Designing a minibinder against an SGNH/GDSL hydrolase family protein

The site on this target, an SGNH/GDSL hydrolase family protein from Pseudomonadota, poses a problem of mixed chemistry. It is mostly helical, with leucines and aromatic rings lying alongside arginines and neutral polar groups, so a binder has to cover greasy surface without stranding polar atoms away from water. Every structure and every effect on binding described here is computed, and none is measured.

The target sequence is: MKYSLATLGLGPLLYAQGQRVRRTIPSLPEPDGQRHGSGGQGPRLRVLILGDSAAAGVGAPSQEHALSGQLLSHLGQHFTVQWRLVARTGDTTAQVITHLLAQAPETFDVALTSIGVNDVTARTGNARWVRQQRHLIETLTGRFGIRHVLLTRLPPMQHFPALPQPLRWYLGLRAGQLSALLHTLSADHPACEVLDINLPLRAEYIAEDGFHPAPPAYALWACAATKAILARHERGSGKEAMQKPARRTAAGPEHP

The starting design, a minibinder of 63 residues, is: MNLTKEEVLLRFAILLFIAAEVGISKEEYKYLMGDQIKEVEEQANKNGLRKEFDKFMEELKKM

Here is the predicted structure of the unmutated complex.
């Protein structure tokens, strides 16, 4: 026998643990607040925020304290920001694409995405993950005219208090692999970069469900996204020759 | 990070399970699992599990 009985038993165990988590963890609502708007001062910047429950702000008491509000607060110091939030709890990559394509056509300058936790829990394979993320990137850059796509890495699920072992470690490993595949994919697409976020391992950054970001985490996320957007904007405004399609240089350190 | 011996052995089993589940070839495991394997190798060495790590790597390469 090439594998131990313990290895063969992992599938049923992980499934049972997943079902137990779904039954015992409170379902936090998406917070109230506007899902589009305008604010700040300076040159116009059109921002699409796209994803699942974290992008929708689950874990914050209002959109003001979630990703959208925090991002507007930071970016508004530099731009007149026109923003739209397209996010729904539970969406896999395929469902995010469907949700996005149901929106009226509109042009944006930058997209910030947060997608993948539901792909991990749906046990999406590596090839399907890459194919669907490529399709999303092509939709954003083509149909929506976006020239800067910030792909937020999957969260460090190995640190989520809501998850029992061995499920917690299994999900963390899969999330890391899907994040590594995002880096590979973005290296081949000049509009894209992966947004890596270093959250302190402290209880105040996790919502009461032990799973979603709390407002301090949304603030750090928005700060990191703002830094990446500013860096790209400064480079683009001074260096039109850097836009040639053949150039695929890594933009210096992507990680904080 | 300090893992117990039991936790290290569990991580071997989980990594093998993932490789089988998603069909990671021996050509792909380095770039998809390389950091994860390095981390578990360090923990295996700290716990006196070098023989077990070598067996784990042998099983992984067969996939």
């Amino acid at each position: 026998m090439k594998y131990s009985l313990a290895t063969l038993g992992l599938g049923p165990l992980l499934y049972a643990q997943g079902q137990r988590v779904r039954r015992t963890i409170p379902s936090l609502p998406e917070p109230d607040g506007q899902r589009h708007g305008s604010g700040g001062q300076g040159p116009r910047l059109r921002v699409l925020i796209l994803g699942d429950s974290a992008a929708a702000g689950v874990g914050a008491p209002s959109q003001e304290h979630a990703l959208s509000g925090q991002l507007l607060s930071h970016l508004g110091q530099h731009f007149t920001v026109q923003w739209r939030l397209v996010a729904r709890t539970g969406d896999t990559t395929a469902q995010v694409i469907t949700h996005l394509l149901a929106q009226a056509p509109e042009t944006f300058d930058v997209a910030l995405t947060s997608i993948g936790v539901n792909d991990v829990t749906a046990r999406t394979g590596n090839a399907r993950w890459v194919r669907q993320q490529r399709h999303l990137i092509e939709t954003l850059t083509g149909r929506f005219g976006i020239r800067h796509v910030l792909l937020t890495r999957l969260p460090p699920m190995q640190h989520f208090p809501a998850l029992p072992q061995p499920l917690r470690w299994y999900l963390g490993l899969r999330a890391g692999q899907l994040s590594a595949l995002l880096h590979t994919l973005s290296a081949d697409h000049p509009a894209c970069e992966v947004l890596d976020i270093n959250l302190p391992l402290r209880a105040e950054y996790i919502a009461e469900d032990g799973f979603h970001p709390a407002p301090p985490a949304y603030a750090l996320w928005a700060c990191a996204a703002t830094k990446a957007i500013l860096a790209r904007h400064e480079r683009g405004s001074g260096k039109e020759a850097m836009q040639k399609p053949a150039r695929r240089t890594a933009a210096g350190p992507e990680h904080p | 990070m300090n893992l117990t011996k039991e936790e290290v052995l569990l991580r071997f089993a989980i990594l093998l399970f993932i490789a089988a589940e998603v069909g990671i070839s021996k050509e792909e495991y380095k770039y998809l699992m390389g950091d994860q394997i390095k981390e578990v190798e360090e923990q295996a060495n700290k716990n006196g599990l070098r023989k077990e790590f070598d067996k784990f790597m042998e099983e992984l390469k067969k996939m």

In the starting model, the binder's first helix supplies most of the interface. Its L10, R11, I14, L15, F17 and I18 lie against a patch that includes target L10, P166, W169, Y170 and L173, while its E21 forms a salt bridge with target R123 and a hydrogen bond to target Y170. Each variant is made from the best design so far, called the incumbent, and compared with it.

The I14M+Y31W variant is predicted to bind far worse than the incumbent. Binder I14 sits among target L10, P166, W169 and Y170, whereas Y31, in the second helix, only grazes target L181. With both replaced, the binder has no reliable placement, and the loss cannot be assigned to either edit alone.

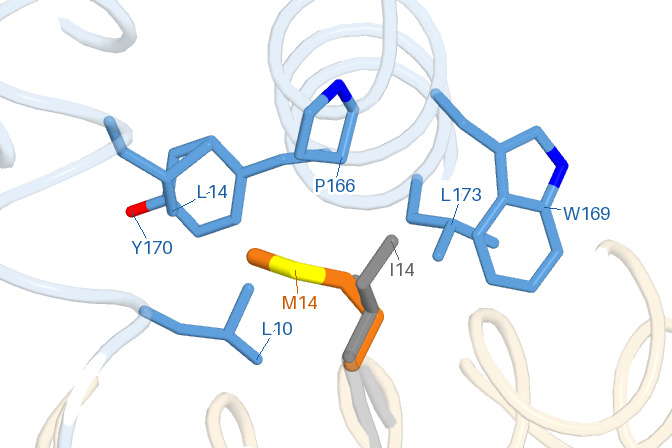
I14M is overlaid on the earlier pose near target L10, L14, P166, W169, Y170 and L173, with the old side chain gray, the new one orange and target residues blue. Each close-up shows one of several predicted models, with close polar atoms joined by dashes; the text counts only contacts that most of the models share.

Introduced into the incumbent, I14V produces essentially no change in predicted binding. Valine keeps the branched shape of isoleucine and still meets target L10, W169 and Y170, but no longer reaches P166. That contact therefore seems dispensable. The incumbent keeps I14.

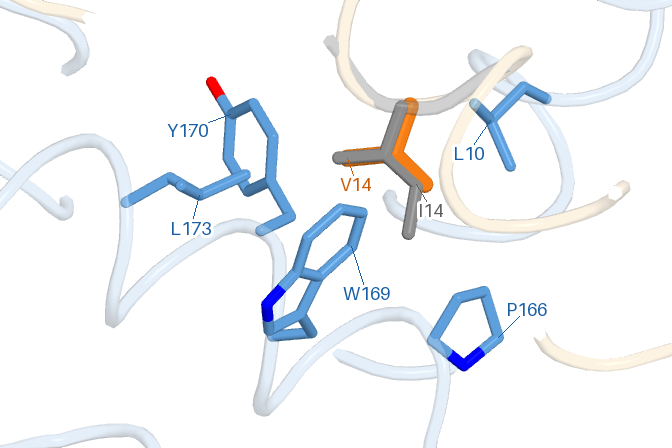
I14V is shown with target L10, P166, W169, Y170 and L173.

When you put R11T into the binder, predicted affinity falls sharply. R11 lies against target W169, and the threonine variant finds no dependable pose. Arginine can lay both its long chain and its positive charge over a tryptophan ring, which a short, neutral threonine probably cannot replace.

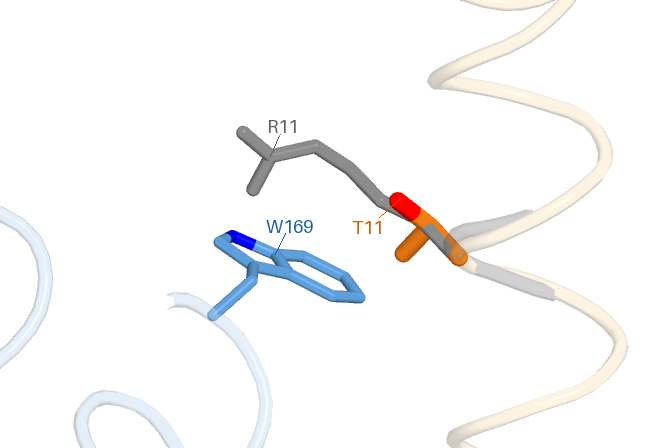
R11T is overlaid on the earlier pose beside target W169.

With I24M in place, the target is predicted to be engaged better than by the incumbent. This binder loop residue only brushes target N126 and Q177, before and after, so the contacts do not explain the gain. I24M is carried forward.

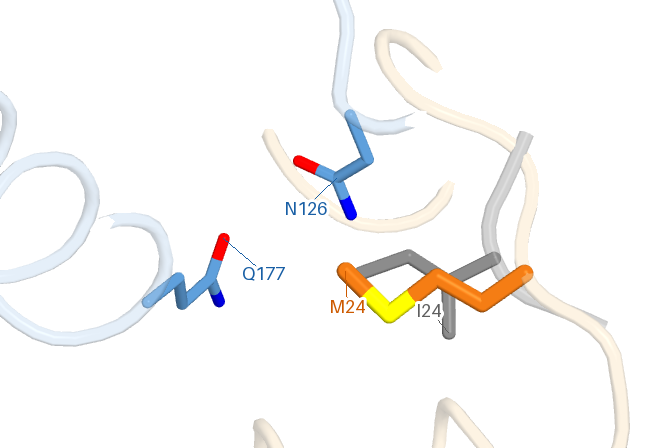
I24M is shown with target N126 and Q177.

The R11Y variant is judged far worse than the new incumbent in modelled binding. Tyrosine could in principle stack on target W169, where the arginine rests, yet no convincing complex emerges. Offering a large side chain here is apparently not enough.

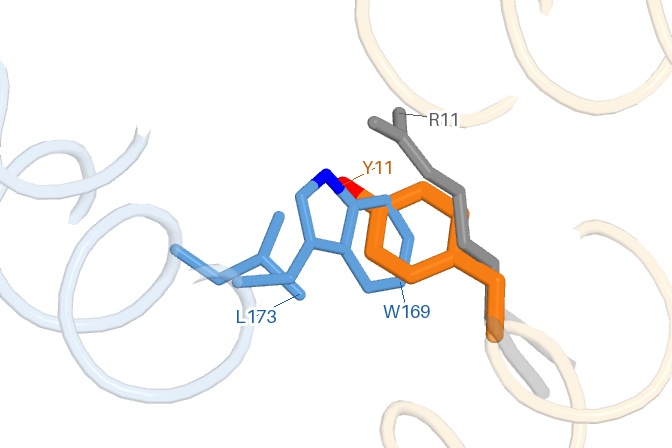
R11Y is overlaid on the earlier pose near target W169 and L173.

Introduced into the incumbent, L16V produces a large loss in predicted binding. L16, on the first helix, rests against target Y3, and with valine the binder's placement becomes uncertain. The shorter side chain may fail to reach the ring, and its branching next to the backbone is also less favorable in a helix.

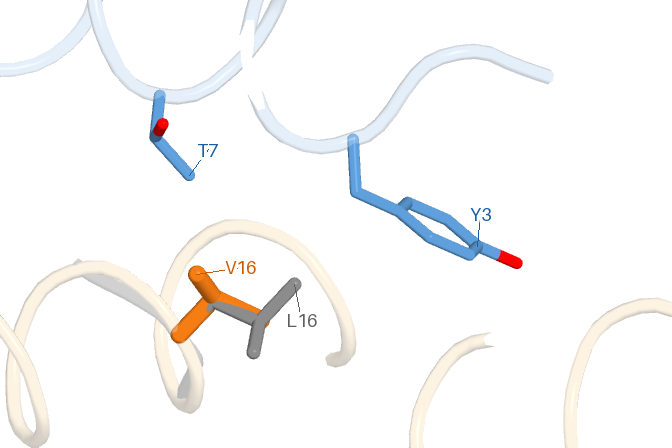
L16V is overlaid on the earlier pose near target Y3 and T7.

When you put F12Y into the binder, expected affinity drops steeply. Binder F12 also lies against target Y3, and adding just a hydroxyl leaves the model without a trustworthy pose. One possible reason is that the hydroxyl would be buried without a hydrogen-bonding partner.

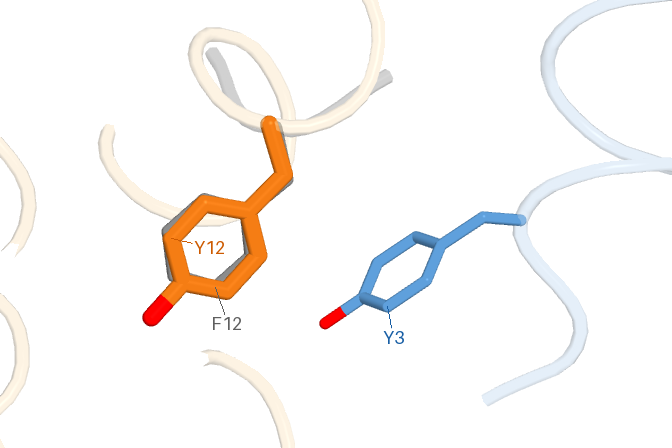
F12Y is overlaid on the earlier pose beside target Y3.

With L16P+F53M in place, modelled engagement of the target is far worse. In the incumbent, L16 contacts target Y3, while F53, in the third helix, has no steady contact with the target. The variant cannot be placed reliably. Proline lacks the backbone hydrogen a helix needs and is the natural suspect, but F53M could also disturb the binder's fold.

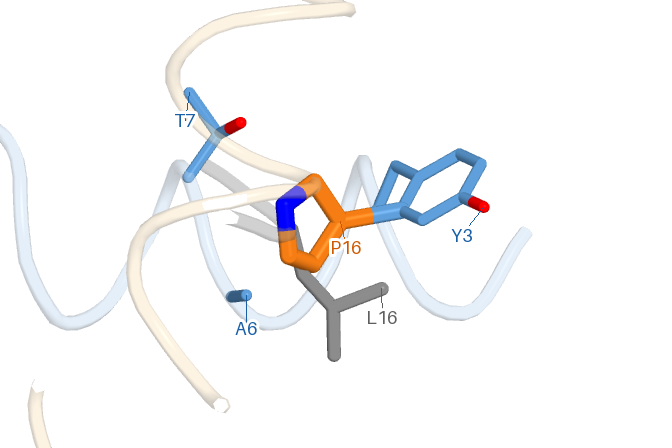
L16P is shown with target Y3, A6 and T7.

The R11F+L32Y variant is predicted to bind far worse than the incumbent. It replaces both the arginine on target W169 and a second-helix leucine that lies against target Q177 and L181. No credible pose results, and the pair does not reveal whether tyrosine alone would be tolerated at position 32.

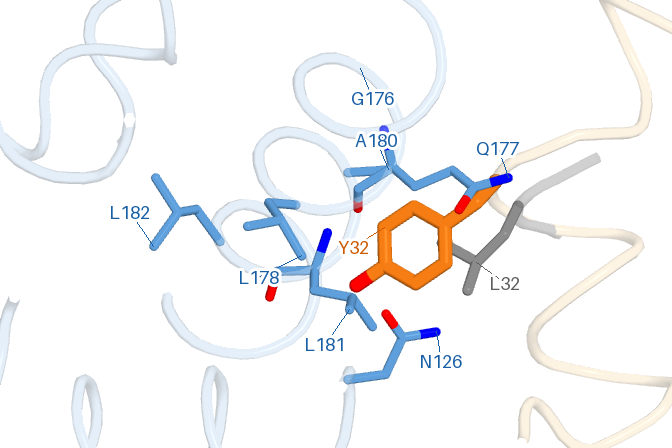
L32Y is overlaid on the earlier pose near target residues including N126, Q177, A180 and L181.

Introduced by itself, R11F produces a large loss in computed binding. Again the contact with target W169 gives way to an unsettled complex, so this edit would suffice to explain the preceding result. Threonine, tyrosine and phenylalanine all fare badly here, suggesting that arginine's charge, its flexible reach or both are important.

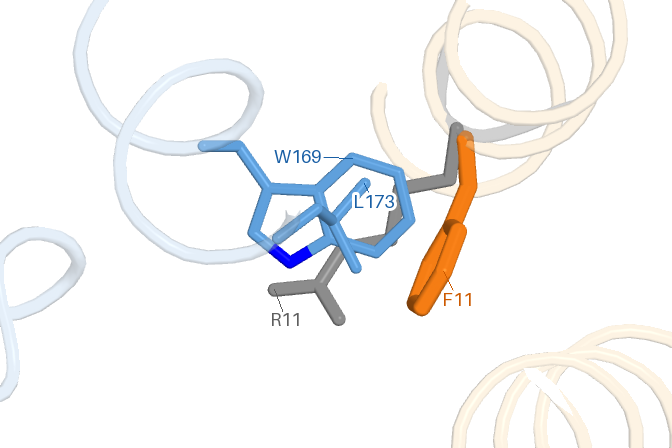
R11F is overlaid on the earlier pose near target W169 and L173.

When you put L9F+A13L into the binder, predicted affinity falls a long way. On the first helix, L9 skims target Y3 and A13 skims target A6, T7 and L10. Enlarging both leaves no well-defined pose. Light contact need not mean spare room, and crowding is a plausible cause, though neither edit is isolated.

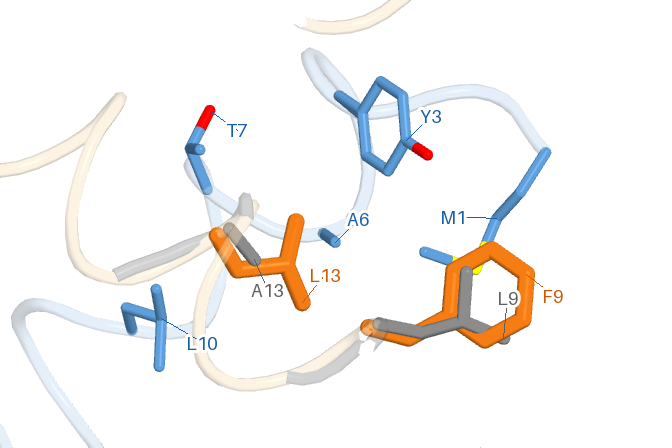
L9F and A13L are overlaid on the earlier pose near target M1, Y3, A6, T7 and L10.

With Y31F in place, the target is predicted to be engaged about as well as by the incumbent. In the incumbent, which carries I24M, Y31 lies against target A180 and hydrogen bonds to its backbone and to target T184. Phenylalanine keeps the packing and gives up the bonds, which may add little because water can satisfy the same groups. Y31 stays.

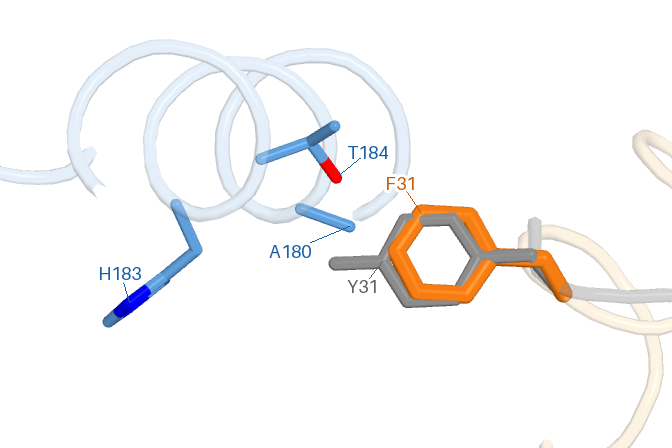
Y31F is shown with target A180, H183 and T184.

The L10Q+V22Q variant is judged better than the incumbent in predicted binding. Binder Q10 rests on target P166 as the leucine did. Q22 retains the valine's contacts with target N126 and R174 and adds a hydrogen bond to the N126 backbone, while binder I14 loses touch with target P166. An amide seems well suited to the polar surroundings of position 22, but the gain belongs to the pair, and both edits are carried forward.

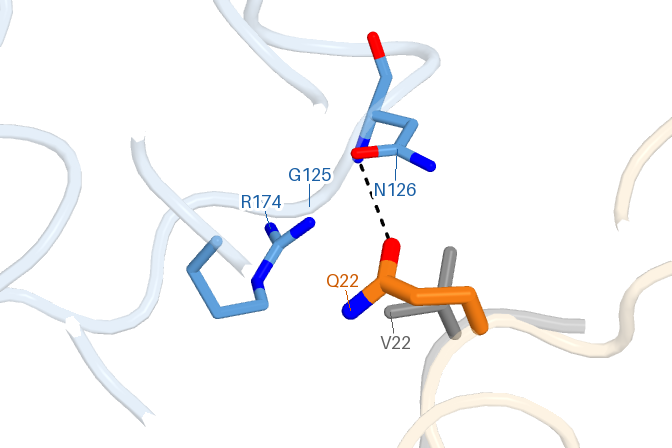
V22Q is shown with target G125, N126 and R174.

Introduced into this incumbent, F17K produces a large loss in modelled binding. The F17 ring spans target T7, L10, G11, L14 and Y170, whereas lysine keeps only L14. Binder I18 also loses its contact with target R174. A slender, charged side chain is probably a poor cover for this broad, largely nonpolar patch.

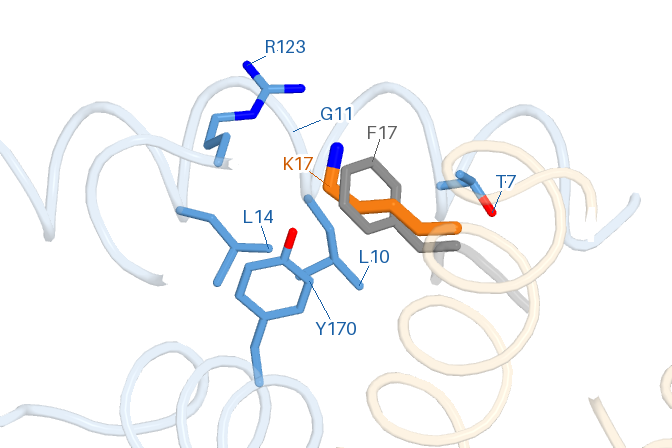
F17K is shown with target T7, L10, G11, L14, R123 and Y170.

When you put I18A into the binder, predicted affinity rises. I18 presses against target Y170, L173 and R174, while alanine only lightly touches Y170, L173 and Q177. Elsewhere, however, binder M24 now settles against target Q177 and binder M33 against target L173 and Q177, although F17 loses target T7. Removing bulk appears to let the methionines move in, and alanine also favors a helix. I18A is carried forward.

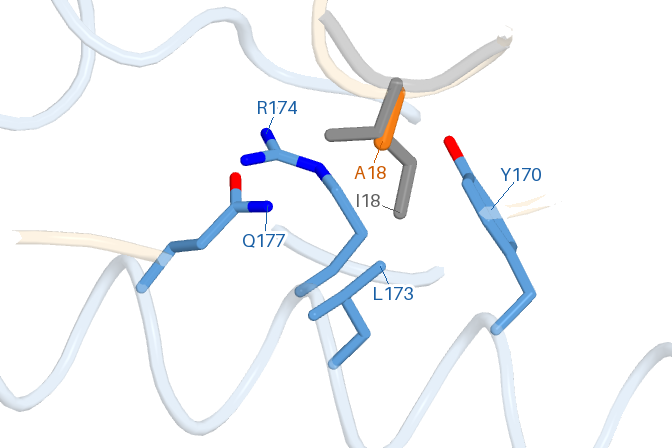
I18A is shown with target Y170, L173, R174 and Q177.

With I14L+E52Q in place, computed engagement is far worse than the incumbent's. The pose shifts, and the leucine at binder position 14 keeps target W169 but loses L10 and Y170. The backbone hydrogen bond from E52, in the third helix, to target Y3 disappears. Binder M24 and M33 also leave target Q177, and binder V40 leaves target W169. Since valine was tolerated at position 14, leucine's different branching may be responsible, but E52Q cannot be excluded.

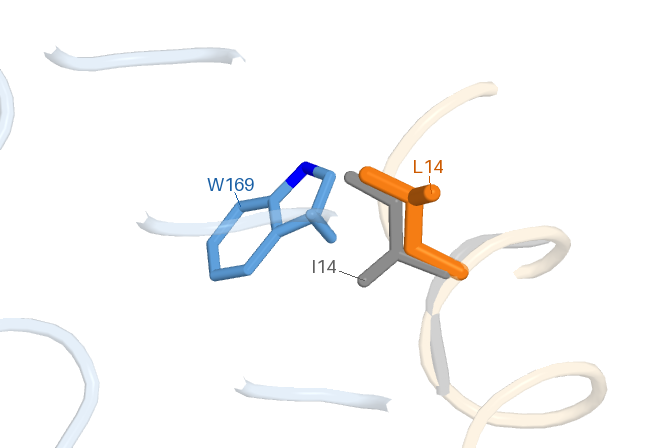
I14L is shown beside target W169, with the old binder laid onto the new pose.

The R11L+Q22R variant is predicted to bind far worse than the incumbent. The binder adopts a different pose, in which position 11 trades target W169 for L5, and position 22 leaves target N126 and R174 to graze Q17, Q165 and P166. The loss fits the other replacements of R11, though a new arginine near target R174 could add charge repulsion.

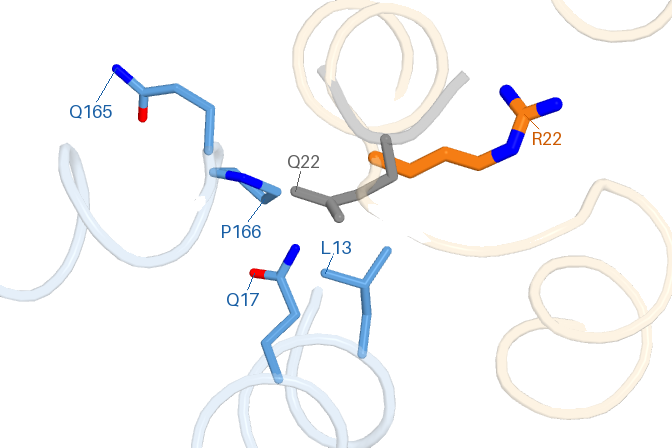
Q22R is shown near target L13, Q17, Q165 and P166, with the old binder laid onto the new pose.

Introduced into the incumbent, Q36R produces a large loss in expected binding. Q36, on the second helix, lies against target W169 and L173, and the variant has no reliable pose. Arginine may be too long for this space, or its charge may be unwelcome with binder R11 already on the same tryptophan.

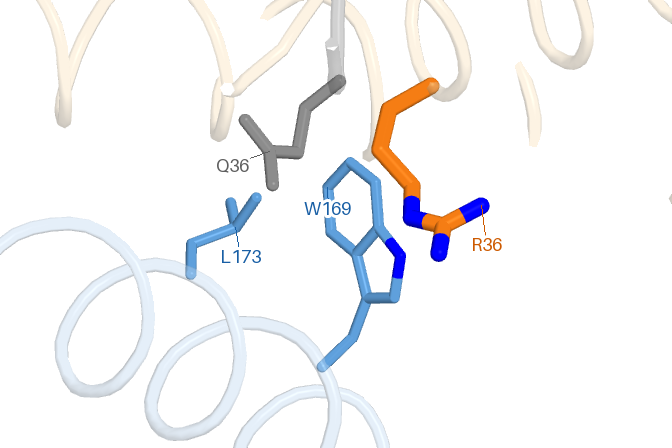
Q36R is shown with target W169 and L173.

The best design overall carries L10Q+I18A+V22Q+I24M. It is predicted to bind far better than the starting design, and its interface is modelled with confidence. Its sequence is: MNLTKEEVLQRFAILLFAAAEQGMSKEEYKYLMGDQIKEVEEQANKNGLRKEFDKFMEELKKM

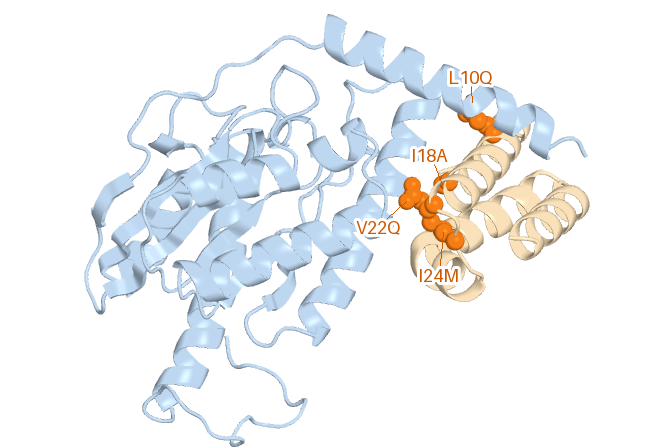
The whole final complex is shown with the target pale blue, the binder pale orange and the side chains that differ from the start as orange spheres.

The predictions favor a binder whose first helix covers the target's nonpolar patch with closely fitted side chains. That means arginine at position 11 against target W169, isoleucine or valine at 14 among target L10, W169 and Y170, and phenylalanine at 17 across the neighboring surface. Binder F12 and L16 are best kept against target Y3, where even modest edits are costly, and Q36 against target W169 and L173. Binder E21 retains its links to target R123 and Y170, although no variant tests their value.

Around that core, the predictions favor a small alanine at binder position 18, methionine at 24 near target Q177, and the glutamines at 10 and 22 taken together. Position 31 accepts either tyrosine or phenylalanine. They argue against replacing R11 or placing a positive charge at 17 or 36 and, less certainly because the edits come in pairs, against proline in the first helix or added bulk at 9 and 13.